# Side-chain recognition between a nanobody and a LytTR-type domain

The target is an HTH LytTR-type domain-containing protein, and the binder is a nanobody.

Target sequence: MMSVALDARNRYEDLDIKKDVIFFRLGAPGLVCFHGTNYNIRKRMTGEQIQELIHDASFFKVGSDCYVNIGRIADIENDRLYFGEKGPESKSLPVSKRNQQTLRSLISSAR

Starting nanobody: EVQLVESGGGVVQPGGSLRLSCAASGFFDDYDPMYWYRQAAGIERELIASISIGGATYYADSVKGRFTISRDNSENTMYLQMNSLRAEDTGLYYCVKNGDEFLDEIPGNKVWGQGTLVTVSS

Predicted starting complex, target first:
Amino acid sequence: MMSVALDARNRYEDLDIKKDVIFFRLGAPGLVCFHGTNYNIRKRMTGEQIQELIHDASFFKVGSDCYVNIGRIADIENDRLYFGEKGPESKSLPVSKRNQQTLRSLISSAR
Amino acid sequence: EVQLVESGGGVVQPGGSLRLSCAASGFFDDYDPMYWYRQAAGIERELIASISIGGATYYADSVKGRFTISRDNSENTMYLQMNSLRAEDTGLYYCVKNGDEFLDEIPGNKVWGQGTLVTVSS
């Protein structure tokens, strides 16, 4: 369950996003699609909020508009990122060889 | 909210082929996987195939080698090519995706189409 804003700032971005989101995509101006393991949530965000999000060290850019949550990567296999059990319903993302090397380093240092 | 409409079901002889289509309308994030489920009479729904961004696919053992899932992102349409059909393939076939809402209390909610009936009989 995603809960939003417990104070003047959107705590969803500061707490639940970094815990529950496996990756996010930038869409139309001011619109971000957050992916959980089995759901999607769209959120309208200001340009300033988006800049804070994409420069947050928790996320790594894997595509032109796709940012993966480093702390939620469970496995890197067969040129794909996995975020939990590799079941028939699970989400996964393609990842370049170059990005795999960088991600493995970041995962080691982030935790 | 996304809506899913299946088509292409029908009656076919054993060994025959059918191609199912799933048209998605409304908001659609092509990084979200799409799924085909089926339900035979008296049996729980079974996930038979899925397709993810970058072309990664998954098939249940019961259909592997006979069914092919594909996706046309330019038309927001998913397909299931069903070859070498058998009597046990009879059932309702559902197109499914994860929910895509502005509501933060609906994690894990899936969106289901109405289903298209496939009957394999002589």

Residues are numbered sequentially along each chain, not by an antibody scheme. All structures and binding effects here are computed rather than measured, and may be mistaken.

The starting design lies across the target's strands and nearby loops. In CDR1, binder Y31 rests against target F23, R25, C66 and L93, while binder aspartates pair with target R25 and K91. CDR2, helped by binder Y35, Y37 and L47, meets the target loop around P88 and E89. CDR3 runs alongside target N40 to R42, joined to that strand by backbone hydrogen bonds.

## D32Q and I53W

With D32Q and I53W, the binder is predicted to grip the target far worse. Binder D32 ordinarily forms a hydrogen bond with target N40 and a salt bridge with target K91, and the backbone of binder I53 bonds to target R80. The variant has no reliable binding mode. Either the lost charge or the bulky indole could be responsible.

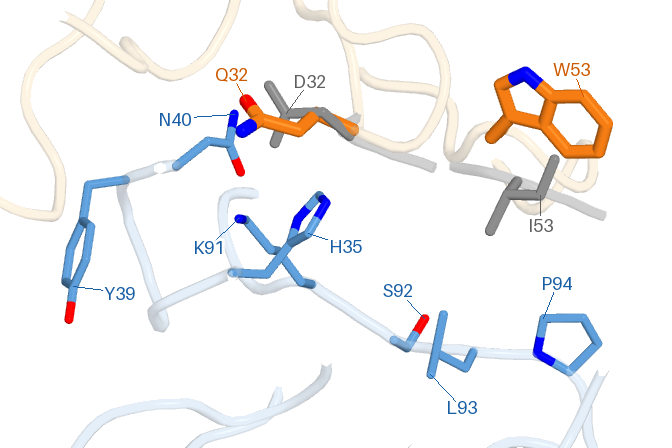
D32Q and I53W laid onto the earlier pose, with old side chains gray, new ones orange, and target residues, including N40, K91 and P94, blue. Only one of the repeated predictions is pictured each time, with dashes for its possible hydrogen bonds; the text goes by what most predictions agree on, which may be fewer bonds.

## Y58F

After Y58F, the binder likely binds as before, and the starting design is retained. Both rings lie against target P88, suggesting that the hydroxyl adds little to this aromatic contact with proline.

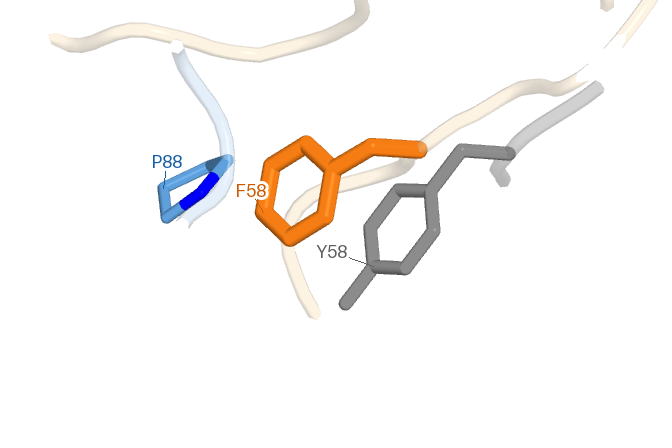
Y58F beside target P88.

## D32N

The predicted effect of D32N on binding is strongly negative. Asparagine keeps aspartate's size and can still form hydrogen bonds, but it cannot make the salt bridge to target K91. The binder can no longer be placed with confidence, which points to a need for the carboxylate.

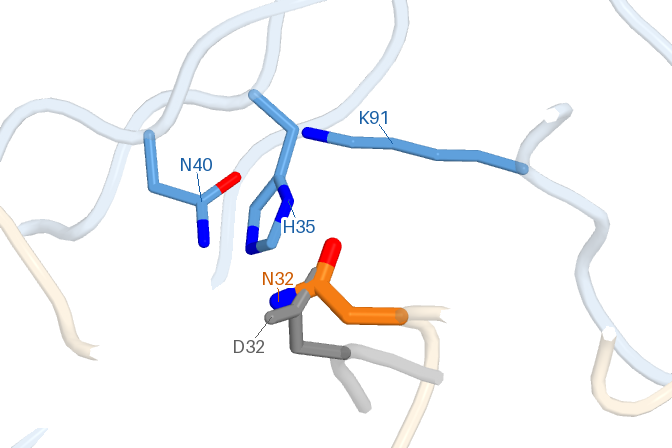
D32N among target H35, N40 and K91.

## D32H and G99I

Judged against the best design so far, the variant with D32H and G99I has a far looser predicted hold. Histidine removes the negative charge facing target K91, and isoleucine adds bulk where the binder's backbone bonds to target N40. No dependable pose emerges. Given D32N, the lost charge may suffice to explain this, leaving the cost of G99I unknown.

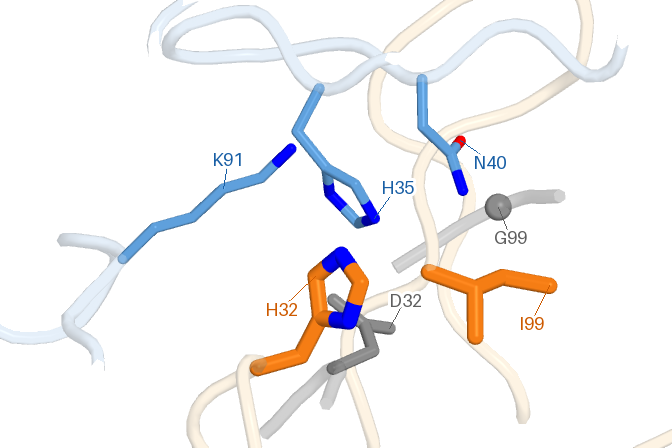
D32H and G99I near target H35, N40 and K91.

## G99E and F102Y

The modelled interface with G99E and F102Y is about as good as that of the best design so far, and neither is kept. Binder E99 preserves the bond between its backbone and that of target N40, so glycine appears dispensable. Binder F102 lies against target L31 and R42, whereas Y102 only grazes target R9.

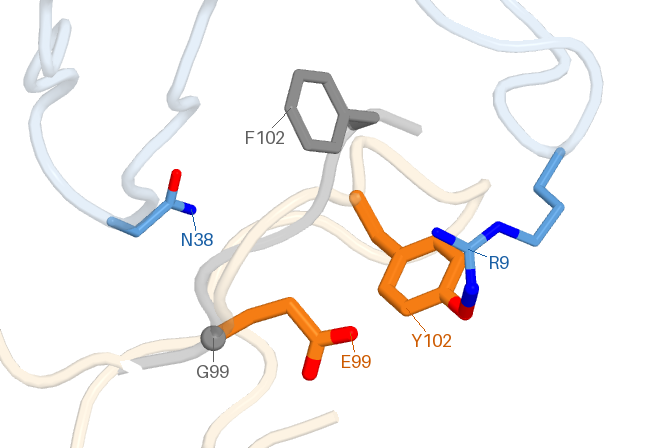
G99E and F102Y near target R9 and N38, with the old binder laid onto the new pose.

## Y31F and N98D

With Y31F and N98D, the binder is expected to grip far worse. The first substitution takes the hydroxyl from the ring lodged against target F23, R25, C66 and L93. The second puts a charge on the side chain touching target N38. The resulting pose is too uncertain to show which change does the harm.

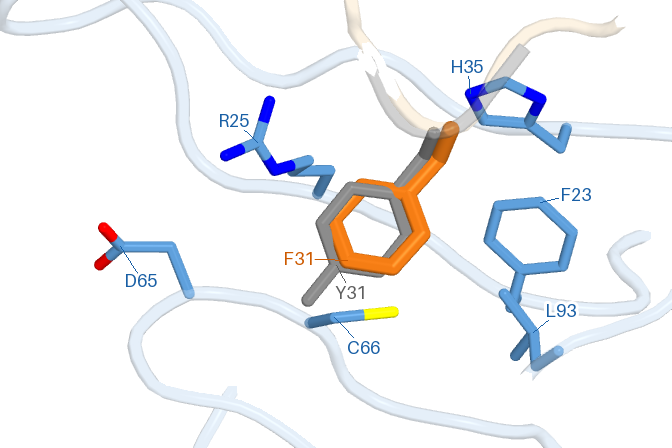
Y31F among target F23, R25, C66 and L93.

## S52R

After S52R, the binder likely binds much more tightly, and the substitution is carried forward. Serine only brushes target R80, S90 and S92, but arginine forms hydrogen bonds to the backbone of target P88 and S90. Its length and its guanidinium donors probably let it secure loop carbonyls that serine cannot reach.

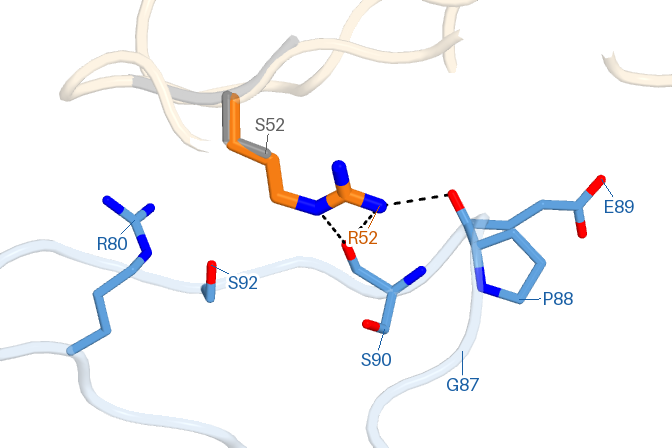
S52R beside target R80, P88, E89 and S90.

## R52I

The computed effect of R52I is strongly negative, so arginine stays. Isoleucine leans on target R80, but its side chain cannot bond to the backbone of target P88 and S90. Elsewhere, binder I53 gains contact with target P94, and binder D29 loses its packing against target H35. Nonpolar contact seems a poor exchange for the loop hydrogen bonds.

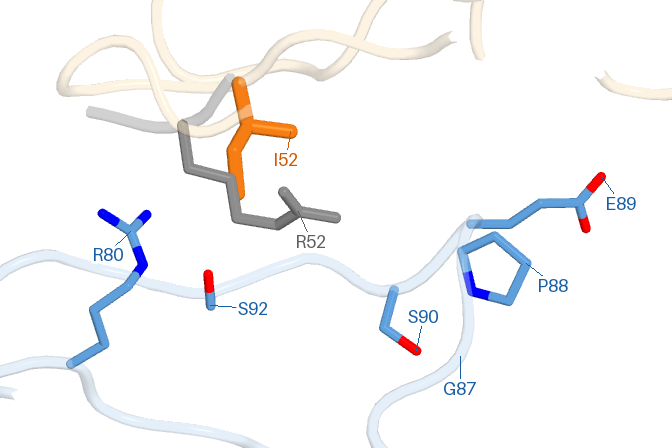
R52I beside target R80, P88 and S90.

## E101Y and I106P

Against the best design so far, the predicted hold with E101Y and I106P is neither firmer nor looser, and the pair is set aside. Binder position 101 bonds to target N40 and R42 through its backbone, which tyrosine does just as glutamate does. Proline gives up the contact of binder I106 with target Y39 and I41, at no evident net cost.

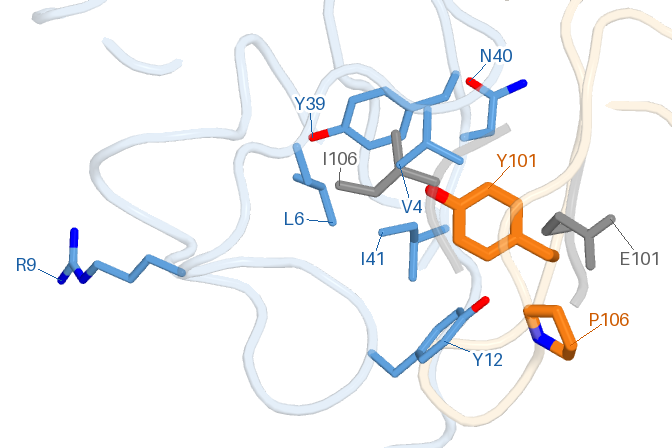
E101Y and I106P with target Y39, N40 and I41.

## Y35M and L103F

The interface with Y35M and L103F is likely worse than that of the best design so far. Methionine still touches target E89 but loses tyrosine's hydrogen bond to its backbone. Binder F103, replacing a leucine that scarcely reaches the target, settles against target Y12, L15, I41 and K43 and gains a backbone bond to target R42. Binder F27 loses contact with target C33. The missing loop bond may outweigh the added packing, although neither substitution is tested alone.

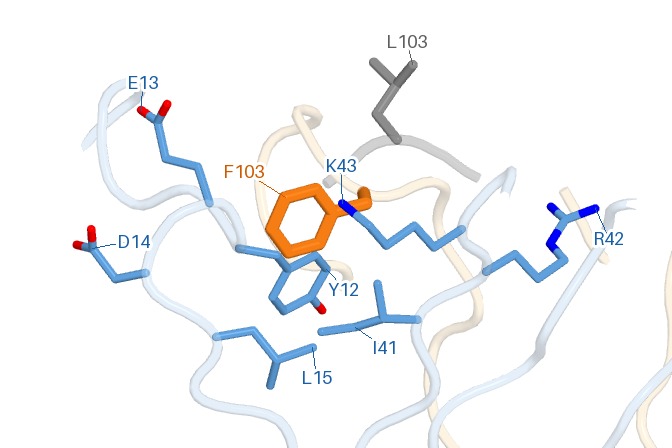
L103F among target Y12, L15, I41 and K43, with the old binder laid onto the new pose.

## L103E

With L103E, the binder is predicted to grip better, and this substitution joins S52R. Where leucine makes only glancing contact, glutamate lies along target K43 and forms a salt bridge with it. It also bonds to the backbone of target R42 and R44, while binder P107 gains contact with target I41. An acid plausibly suits this run of basic residues.

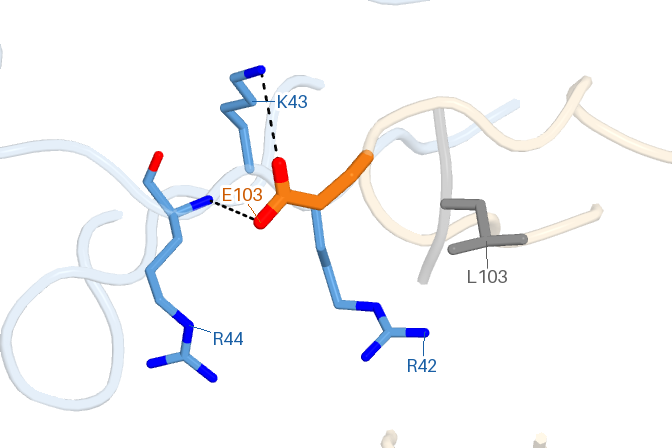
L103E alongside target R42, K43 and R44.

## D32L and F102Q

After D32L and F102Q, the binder likely binds far more loosely. Leucine's side chain can reproduce neither polar link to target N40 and K91, and glutamine replaces the ring resting on target L31 and R42. No trustworthy pose results. This fits the other replacements of binder D32, though F102Q may contribute.

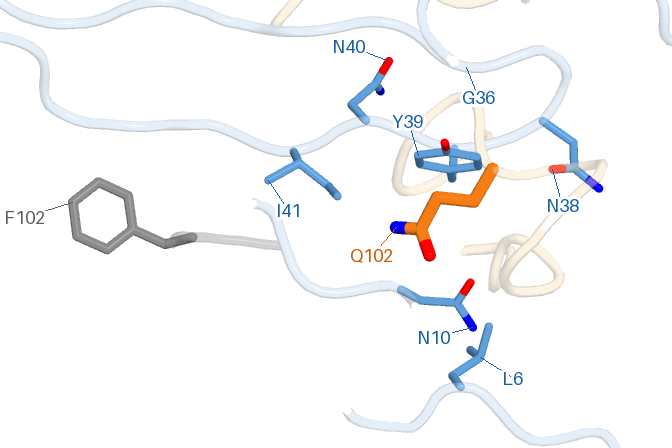
F102Q laid onto the earlier pose, with target N38, Y39, N40 and I41.

## Y58S

The modelled effect of Y58S is strongly negative. Serine removes the ring that covers target P88, and the binder's placement becomes uncertain. Since phenylalanine is tolerated here, the broad ring surface seems to matter much more than a hydroxyl.

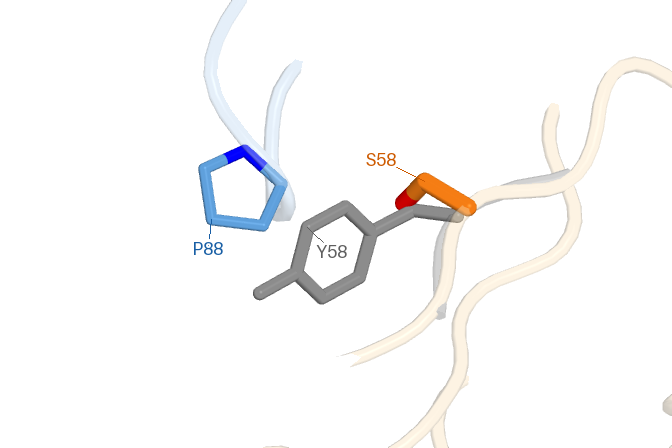
Y58S laid onto the earlier pose beside target P88.

## R52T and Y58L

Compared with the best design so far, the variant with R52T and Y58L has a much looser expected hold. Threonine loses the bonds to the backbone of target P88 and S90 and merely skims target R80 and S92, while leucine maintains contact with target P88. Binder L47 now touches target E89, and binder P107 leaves target I41. In light of R52I, losing arginine is the likelier cause, but Y58L may share the cost.

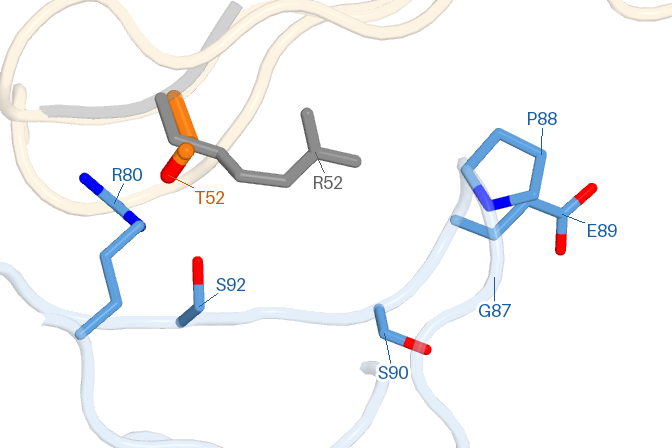
R52T near target R80, P88, S90 and S92.

## Y31E and P107F

The interface with Y31E and P107F is likely far worse than that of the best design so far. Glutamate puts a charge in place of the ring on a largely nonpolar patch formed by target F23, C66 and L93. Phenylalanine replaces the compact proline against target Y39 and I41. Either could disrupt the fit, and there is no credible pose to distinguish them.

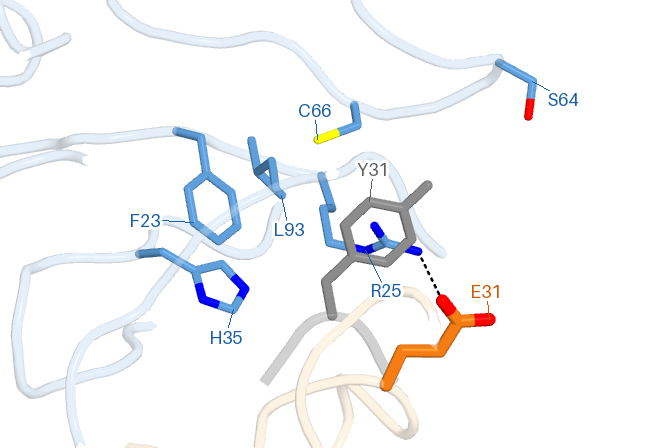
Y31E among target F23, R25, C66 and L93.

## D104G

With D104G, the binder is predicted to grip about the same, and aspartate is retained. Glycine removes a negative charge close to target E13 but makes no lasting contact. Nearby, binder D100 gains hydrogen bonds to target N40 and R42, and binder G99 changes how it bonds to target N40. Binder D29 and N98 lose contact with target C33 and N38, respectively. The gains and losses may cancel.

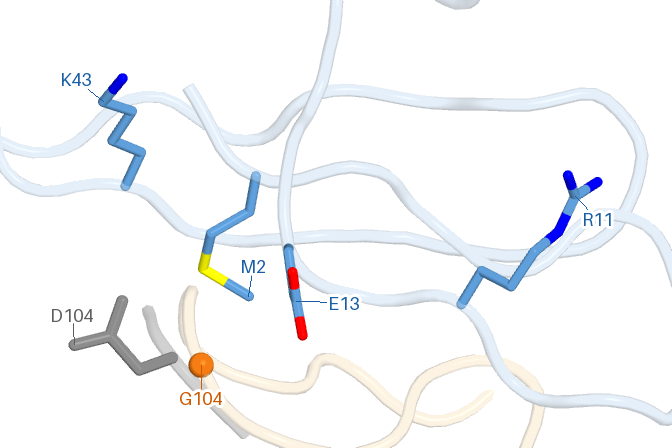
D104G near target R11, E13 and K43.

## I106P

After I106P alone, the binder likely binds as before, so isoleucine stays. In this design neither residue contacts the target consistently. The neighbouring binder P107 loses its contact with target I41, apparently with little consequence.

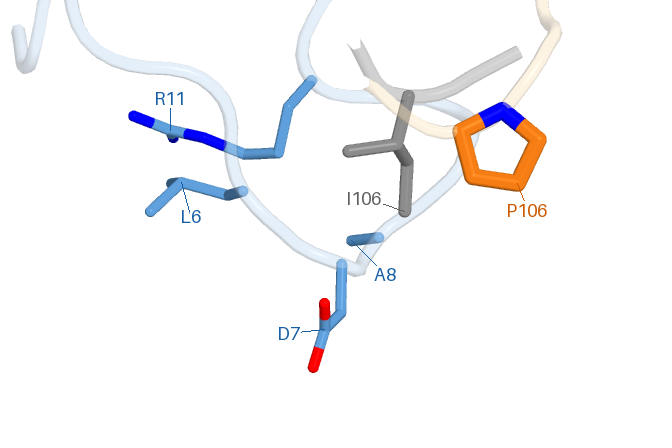
I106P with target L6, D7, A8 and R11.

## D30S and E101Y

The predicted effect of D30S with E101Y is positive, and both are kept. Serine gives up a salt bridge and hardly touches target R25. Tyrosine preserves the backbone bonds to target N40 and R42 and adds packing against target Y39. That aromatic contact may help, as may thinning the negative charge beside binder D29. Neither substitution can take the credit alone, particularly as E101Y brings no gain in its earlier pairing with I106P.

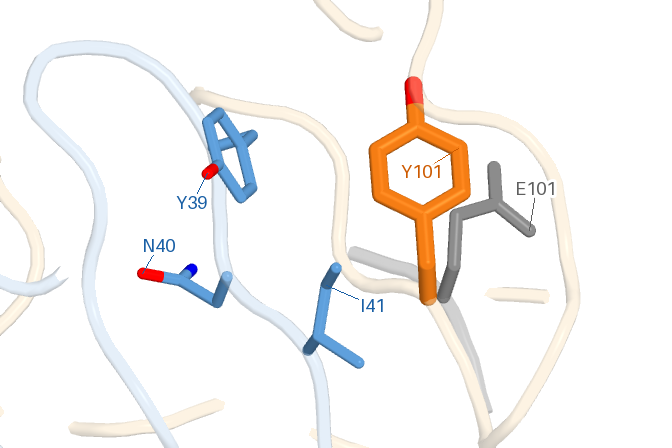
E101Y beside target Y39, N40 and I41.

## D30S, S52R, E101Y and L103E together

The best design overall carries these four substitutions. It is predicted to bind far better than the start, with a confidently modelled interface.

Final nanobody: EVQLVESGGGVVQPGGSLRLSCAASGFFDSYDPMYWYRQAAGIERELIASIRIGGATYYADSVKGRFTISRDNSENTMYLQMNSLRAEDTGLYYCVKNGDYFEDEIPGNKVWGQGTLVTVSS

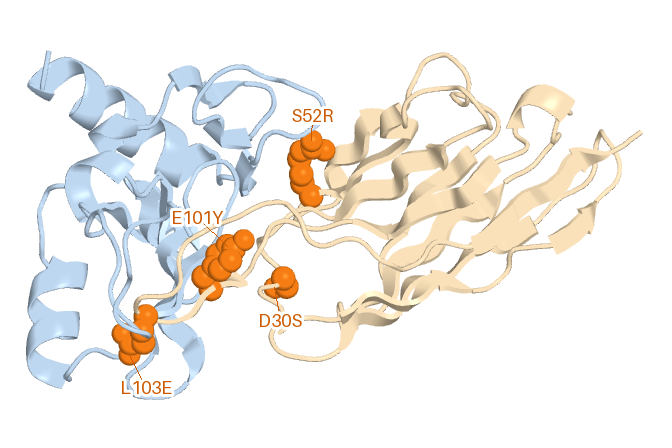
The final complex, with the target pale blue, the binder pale orange, and the side chains changed by D30S, S52R, E101Y and L103E as orange spheres.

## What this target wants from a binder

At the target loop from P88 to K91, the predictions favor arginine at binder position 52 to reach the backbone, an aromatic ring at 58 to cover the proline, and aspartate at 32 to pair with the lysine. They also support keeping binder Y31 on its nonpolar patch and binder Y35 against target E89, although that evidence comes from paired substitutions.

Along the target strand from N40 to R44, they favor backbone pairing with CDR3 and glutamate at binder position 103. In the final model, that glutamate keeps its bonds to the target backbone but not its salt bridge to target K43, so charge may be only part of its value. Tyrosine at binder position 101 is favored in combination with serine at 30, while positions 99, 102, 104 and 106 tolerate some change.

The changes to avoid, on these predictions, are neutralizing binder D32, replacing R52 with a short or nonpolar side chain, and cutting the ring at 58 down to a small polar group.